Scientist: The target is a bacterial DUF6916 domain-containing protein: MQLMTLERFAGCLGQGFDVDLGATSVALTLSEARPLPQNGFATTMRQPFSLLFRSGSSVVLPQKIYRMTNATVGPIEIFIVPVARDRQGIVYQAIFN

The starting design is an 87-residue minibinder: MNLKEVLEKFKTVESIIVTRKEMESLVKEIKEVYEKKGYRVFIQRFKGSGSVVVRVLIFSGNFIVFTFFRPDPGDEFILYGTEVPPQ

Folding the sequences together gives this model.
Amino acid sequence: MQLMTLERFAGCLGQGFDVDLGATSVALTLSEARPLPQNGFATTMRQPFSLLFRSGSSVVLPQKIYRMTNATVGPIEIFIVPVARDRQGIVYQAIFN
Amino acid sequence: MNLKEVLEKFKTVESIIVTRKEMESLVKEIKEVYEKKGYRVFIQRFKGSGSVVVRVLIFSGNFIVFTFFRPDPGDEFILYGTEVPPQ
Repeated sequence: MQLMTLERFAGCLGQGFDVDLGATSVALTLSEARPLPQNGFATTMRQPFSLLFRSGSSVVLPQKIYRMTNATVGPIEIFIVPVARDRQGIVYQAIFN
Repeated sequence: MNLKEVLEKFKTVESIIVTRKEMESLVKEIKEVYEKKGYRVFIQRFKGSGSVVVRVLIFSGNFIVFTFFRPDPGDEFILYGTEVPPQ
């Protein structure tokens, strides 16, 4: 068992993550991976970090855990939250802590 | 609408539409309620080119996330609330 780390996701920048919605899927592109400050409140096994994913779909995915598949890391479950919409679509954030 | 009503409604729906005024009131109430229980609460605010997000993060062993997302200009925020194990 190995914790997902910022380094592993940084290796996936620009790659697609296919979100399984059952009858259909939505493709997200990993557009950003950044460390987050650790505020000293919680003991963690790793440095906290943030991922940004971008969707070209006009449909806003509700905040929840989604099963995704990526060519590099394989199947993974990620909790994502919509955080922005612009002309290129919708941006979602995942926080690992 | 208050936090108790929001939490009850989330038993049956995934999202709730609220106004900016309701969002500001709920953000304040969420912080007060969870800090009184001894949790650390963080509030994040982001503005895009036409969208706004306000997110309340609560660290309790699990991770509780309230998100108020305004995807388009206007007074309509989509509120989500989820408790998740740490990832």

Where do they meet?

Colleague: Binder strands and the C-terminal tail lie against the target's strand residues F79, V81 to R85, Q93 and I95, and loops bearing F41, P62, Q63 and N97. All structures and outcomes here are computed, with nothing measured. Each candidate is compared with the parent, the best design so far.

Scientist: Binder V84 rests on target I65 and F79. Tell me what V84D does to predicted affinity.

Colleague: Lowers it sharply. Aspartate finds no lasting contact, and binder Q87 loses its backbone hydrogen bond with target N97. Binder P85 and P86 take over the hydrophobic patch, which probably tolerates a charge poorly.

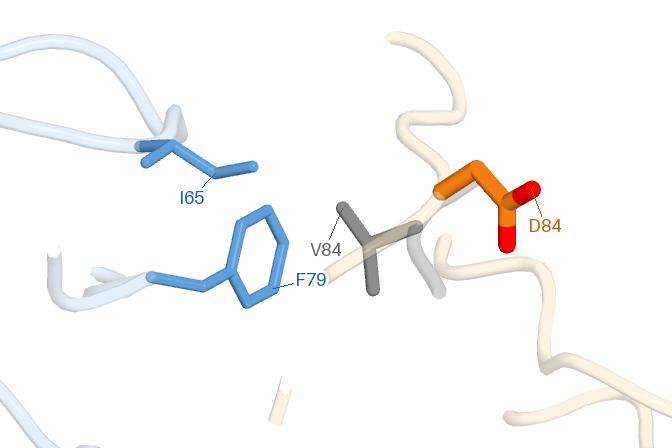
V84D beside target I65 and F79, with the old side chain gray, the new one orange and target residues blue. Throughout, dashed lines are the polar contacts of just the one model drawn; the discussion ignores those that don't recur across predictions.

Scientist: Binder T82 hydrogen-bonds to target Q63 and touches F79. Is the interaction likely to be reinforced by T82I?

Colleague: No, likely badly undermined. The candidate cannot be placed reliably on the target. Isoleucine keeps threonine's branching but is larger and lacks the hydroxyl, suggesting that the bond to Q63 matters.

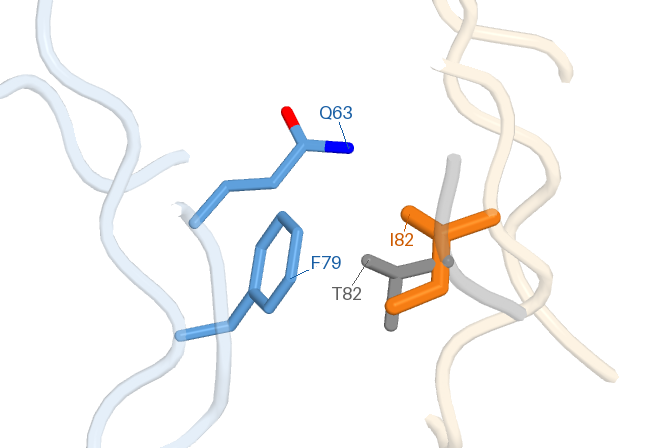
T82I with target Q63 and F79.

Scientist: Binder P86, in the tail, only grazes target N97. True or false: P86A would boost predicted affinity.

Colleague: False; it falls steeply, and no dependable binding arrangement emerges. So slight a contact doesn't explain that, though proline's rigidity may hold the tail in position.

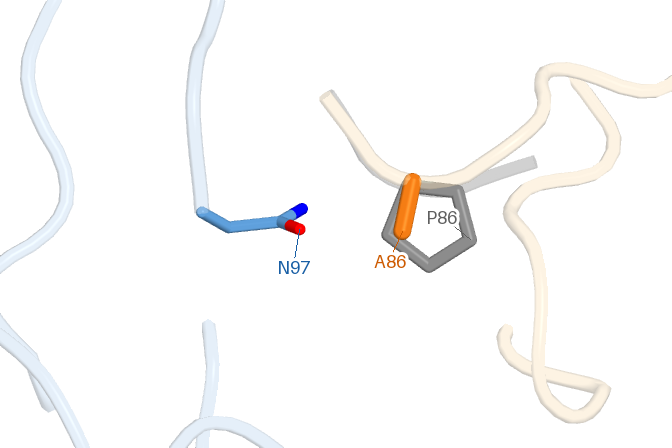
P86A near target N97.

Scientist: Binder F42, on the second strand, has no stable target contact. What does F42Y do to predicted affinity?

Colleague: Lowers it. Tyrosine makes no stable contact either, so the contacts leave the cost of its hydroxyl unexplained.

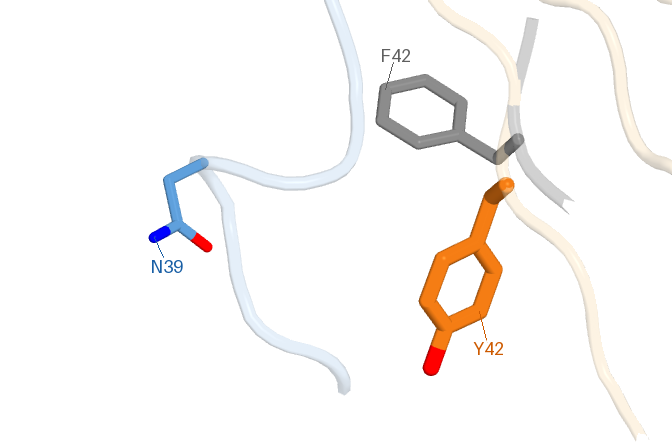
F42Y near target N39.

Scientist: Binder Y80, on the fifth strand, lies against target P62, Q63 and P82. Is Y80N likely to reinforce the interaction?

Colleague: No, likely to weaken it greatly. Asparagine reaches only Q63, while binder S51 and F69 lose their packing on target A84 and V83, respectively. Aromatic rings stack well against prolines, and a short amide probably cannot replace that surface.

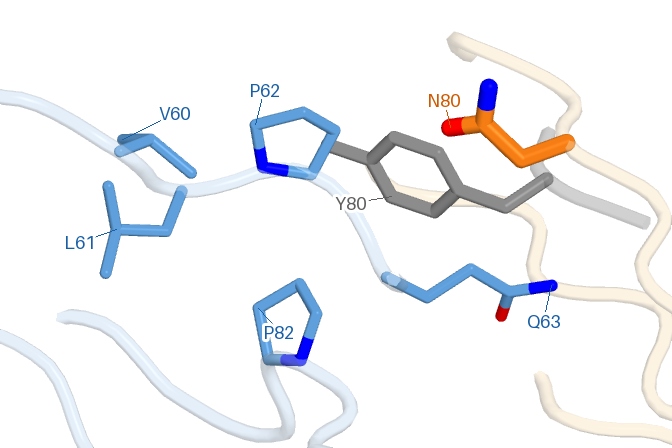
Y80N among target V60, P62, Q63 and P82.

Scientist: Binder T67, on the fourth strand, hydrogen-bonds to target Q63 and touches V81. True or false: T67M would raise affinity.

Colleague: False; predicted affinity drops a long way, leaving the binder's placement uncertain. Methionine has no hydroxyl to offer Q63 and may be too long for the space.

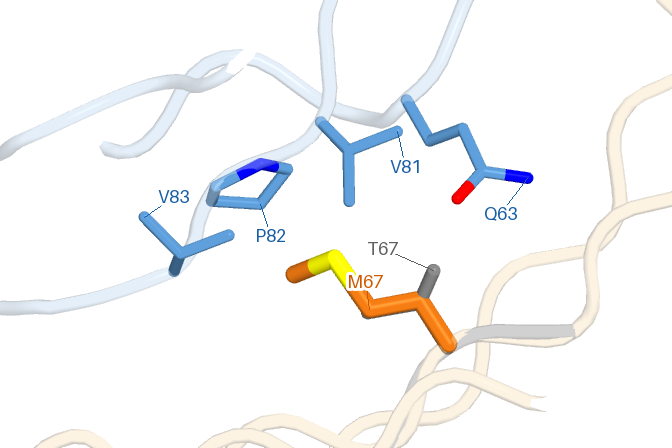
T67M overlaid on the parent's pose, with target Q63, V81, P82 and V83.

Scientist: Along the same strand, binder F69 covers target V60, P82, V83 and A84. Tell me what F69I does to modelled affinity.

Colleague: Lowers it greatly, with no convincing complex. Hydrophobicity alone seems insufficient; spanning this patch may take a broad, flat ring.

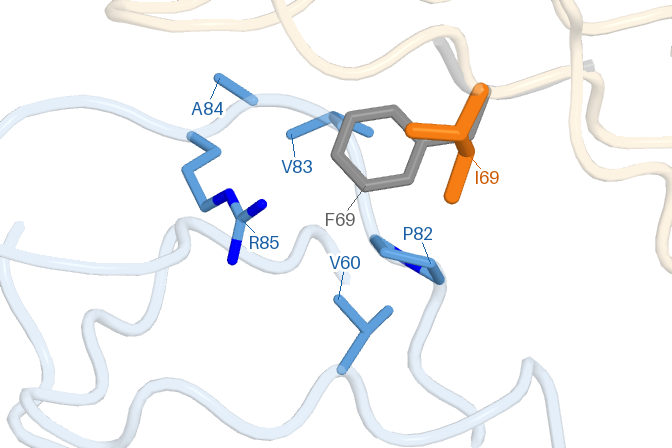
F69I overlaid on the parent's pose, with target V60 and P82 to R85.

Scientist: Binder R40, on the second strand, just brushes target N39 and F41. Is binding likely to be reinforced by R40Y?

Colleague: No, likely severely undermined, and the binder has no clear position on the target. Arginine's faint contacts don't account for a loss that large.

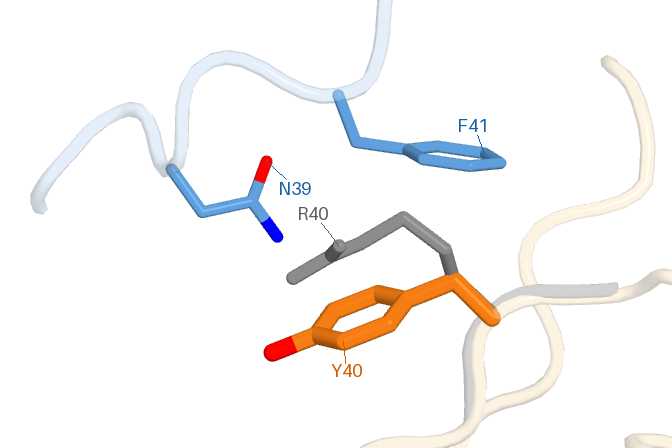
R40Y overlaid on the parent's pose, near target N39 and F41.

Scientist: Binder V65 sits against target Q63 and F79, and its backbone hydrogen-bonds to Q63. True or false: V65M would boost affinity.

Colleague: False; expected affinity goes far down, and the docking becomes unreliable. Methionine could make the same backbone bond, so shape is the likelier problem. Compact, branched valine suits a strand, whereas a longer chain may crowd the interface.

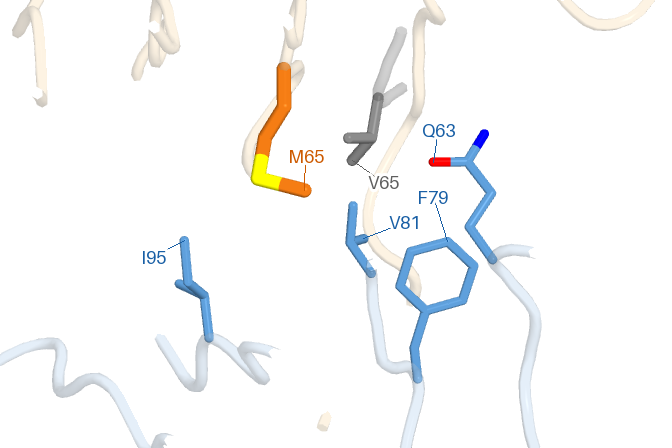
V65M with target Q63, F79, V81 and I95.

Scientist: Binder F77, on the fifth strand, makes no sustained contact with the target. What does F77Y do to predicted affinity?

Colleague: Raises it, and this candidate becomes the parent. Tyrosine doesn't engage the target either, but binder F46 now meets target V83. The benefit is presumably indirect, perhaps through how the binder's strands settle.

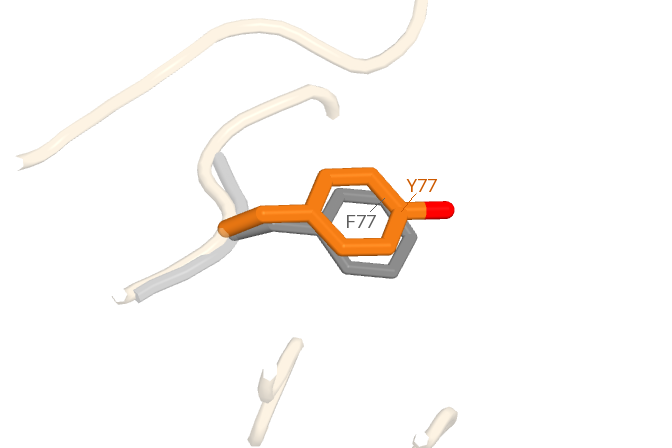
F77Y, with no target residue close enough to draw.

Scientist: Binder R55, on the third strand, hydrogen-bonds to target Q93. Is R55K likely to strengthen the interaction?

Colleague: No, likely to leave it about as is, so the parent keeps arginine. Lysine preserves the bond and touches target V81, while binder F46 loses target V83. Either long hydrogen-bond donor seems to serve.

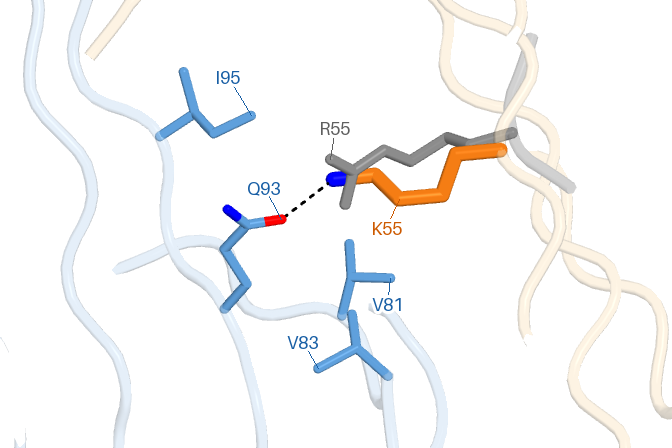
R55K with target V81, V83, Q93 and I95.

Scientist: Back to binder T67, with its bond to target Q63 and contact with V81. True or false: T67Y would improve affinity.

Colleague: False; the prediction is much weaker binding. The ring lies on target V81 and V83, but the Q63 bond is gone and the binder shifts. Despite some new contacts, it loses a salt bridge to target K64 and hydrogen bonds to R85 and Q93. As with methionine, a bigger residue apparently cannot replace a short one bearing a hydroxyl.

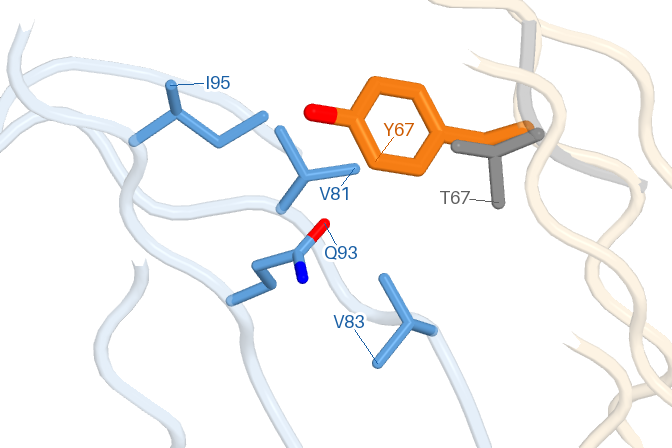
T67Y with the parent overlaid on the new pose, beside target V81, V83, Q93 and I95.

Scientist: Binder E14, in a loop, forms a salt bridge with target K64. Tell me what E14D does to predicted affinity.

Colleague: Leaves it essentially unchanged, and glutamate stays. The shorter aspartate gives up the bridge and leans on target P62, suggesting that this charge pair contributes little.

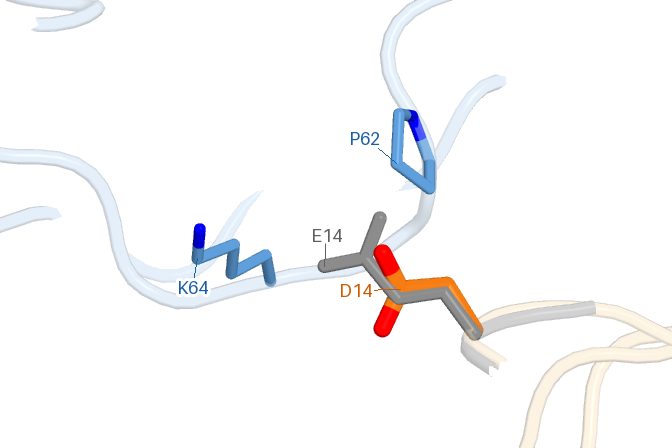
E14D with target P62 and K64.

Scientist: Take binder Y80 again, against target P62, Q63 and P82. Is the interaction likely to be reinforced by Y80R?

Colleague: No, likely heavily undermined, with no trustworthy placement. Arginine has the length asparagine lacks, but its flexible, charged chain probably fits the prolines less well than a ring.

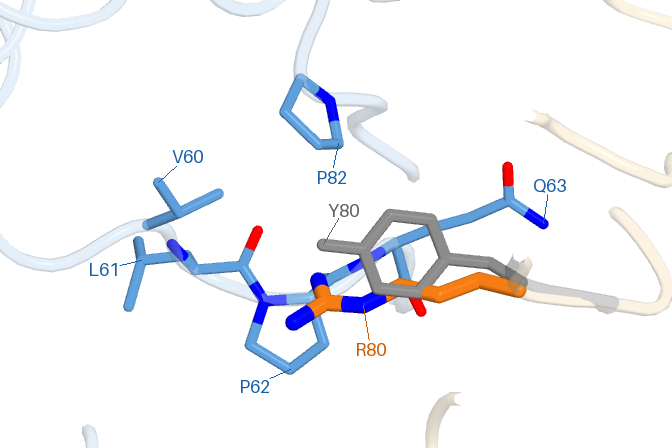
Y80R overlaid on the parent's pose, with target V60, P62, Q63 and P82.

Scientist: For that same tyrosine, true or false: Y80W would boost predicted affinity.

Colleague: False; it goes down, though less drastically. Tryptophan keeps tyrosine's partners and adds target V60, but binder F69 loses target V83 and binder E14 trades its salt bridge for contact with target P62. The larger ring may disturb its neighbors.

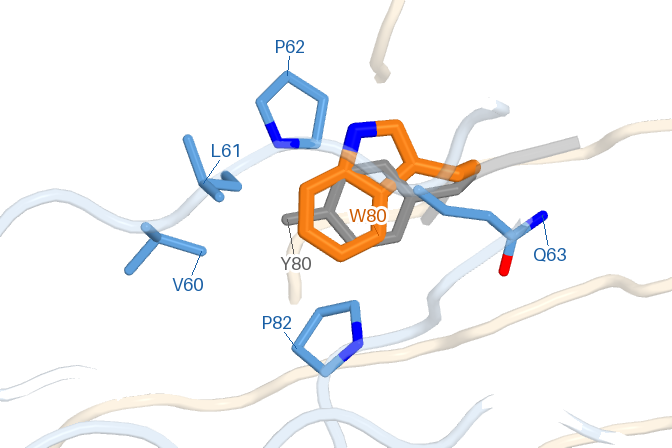
Y80W among target V60, P62, Q63 and P82.

Scientist: Binder G50, at the start of the third strand, has no lasting target contact. What does G50E do to expected affinity?

Colleague: Raises it, so the mutation joins F77Y in the parent. Glutamate has no steady partner itself, but its surroundings rearrange. Binder Q44 hydrogen-bonds to target Q93, binder F46 rests on Q93 too, and binder S49 bonds to the backbone of target V83. Binder S51 releases target A84 and R85, and the bridge to target K64 goes. Replacing flexible glycine may favor a local shape that fits better.

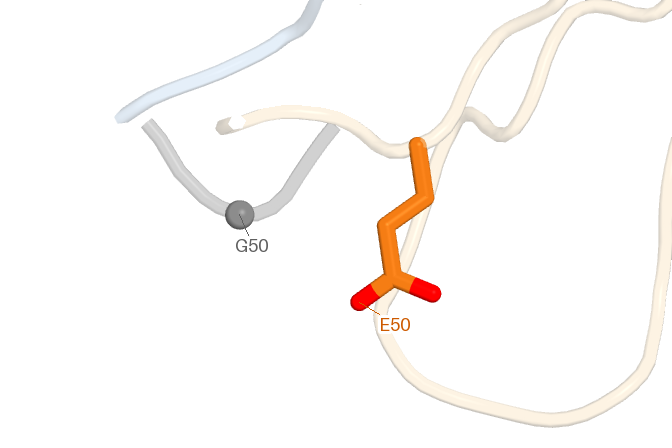
G50E with the parent overlaid on the new pose and no target residue close enough to draw.

Scientist: In this parent, binder F63, on the fourth strand, touches target F41, T43 and N97. Is F63L likely to reinforce binding?

Colleague: No, likely to leave it much the same, so phenylalanine remains. Leucine holds on to F41 alone, which suggests the other contacts add little.

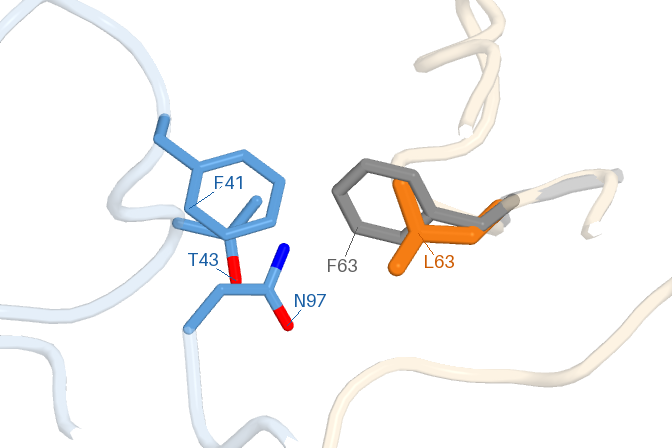
F63L with target F41, T43 and N97.

Scientist: Binder F42 now lies against target F41. True or false: F42V would increase affinity.

Colleague: False; predicted affinity falls sharply. Valine merely skims target G40, and binder R40, Q44 and F46 lose contacts with target G40, Q93 and V83, respectively. The earlier contacts of binder E14 and S51 return without making up for it. Since tyrosine also does worse, this position may need a ring without a polar tip.

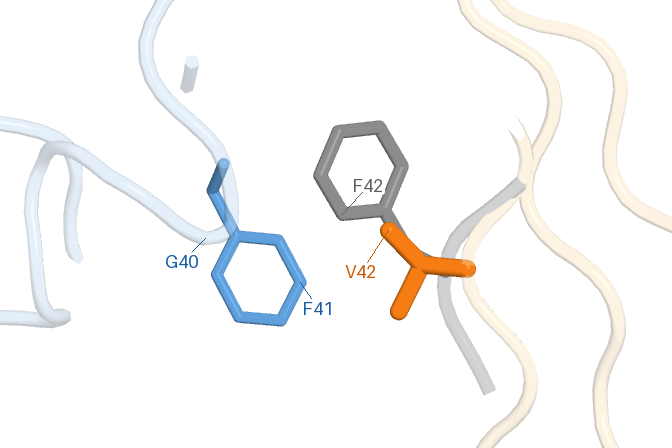
F42V with target G40 and F41.

Scientist: Which design comes out best overall?

Colleague: The one carrying F77Y and G50E, which is predicted to bind far better than the start and has a confidently modelled interface: MNLKEVLEKFKTVESIIVTRKEMESLVKEIKEVYEKKGYRVFIQRFKGSESVVVRVLIFSGNFIVFTFFRPDPGDEYILYGTEVPPQ

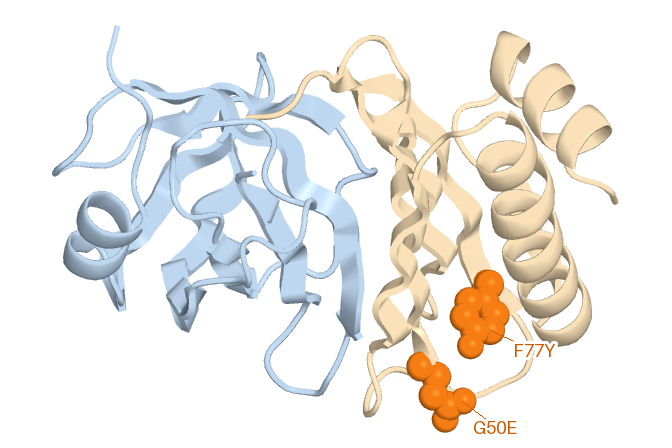
The final complex, with the target pale blue, the binder pale orange and the side chains from F77Y and G50E as orange spheres.

Scientist: So what does this target want from a binder?

Colleague: The predictions favor a closely fitted core on the binder's fourth and fifth strands. That means threonines at 67 and 82 to hydrogen-bond with target Q63, compact valines at 65 and 84 around target F79, phenylalanine at 69 across target V60 and P82 to A84, and tyrosine at 80 against the target's prolines. They also favor keeping binder R40 and F42 by the target's G40 and F41, and binder P86 next to Q87, which ties the tail to the target's backbone.

The predicted gains come from tyrosine at 77 and glutamate at 50, neither in steady contact with the target, while conservative swaps at binder 14, 55 and 63 appear tolerated. In the core, the predictions argue against adding bulk, removing the hydroxyls that meet Q63, replacing aromatic rings with non-aromatic chains, or setting a charge against a hydrophobic patch.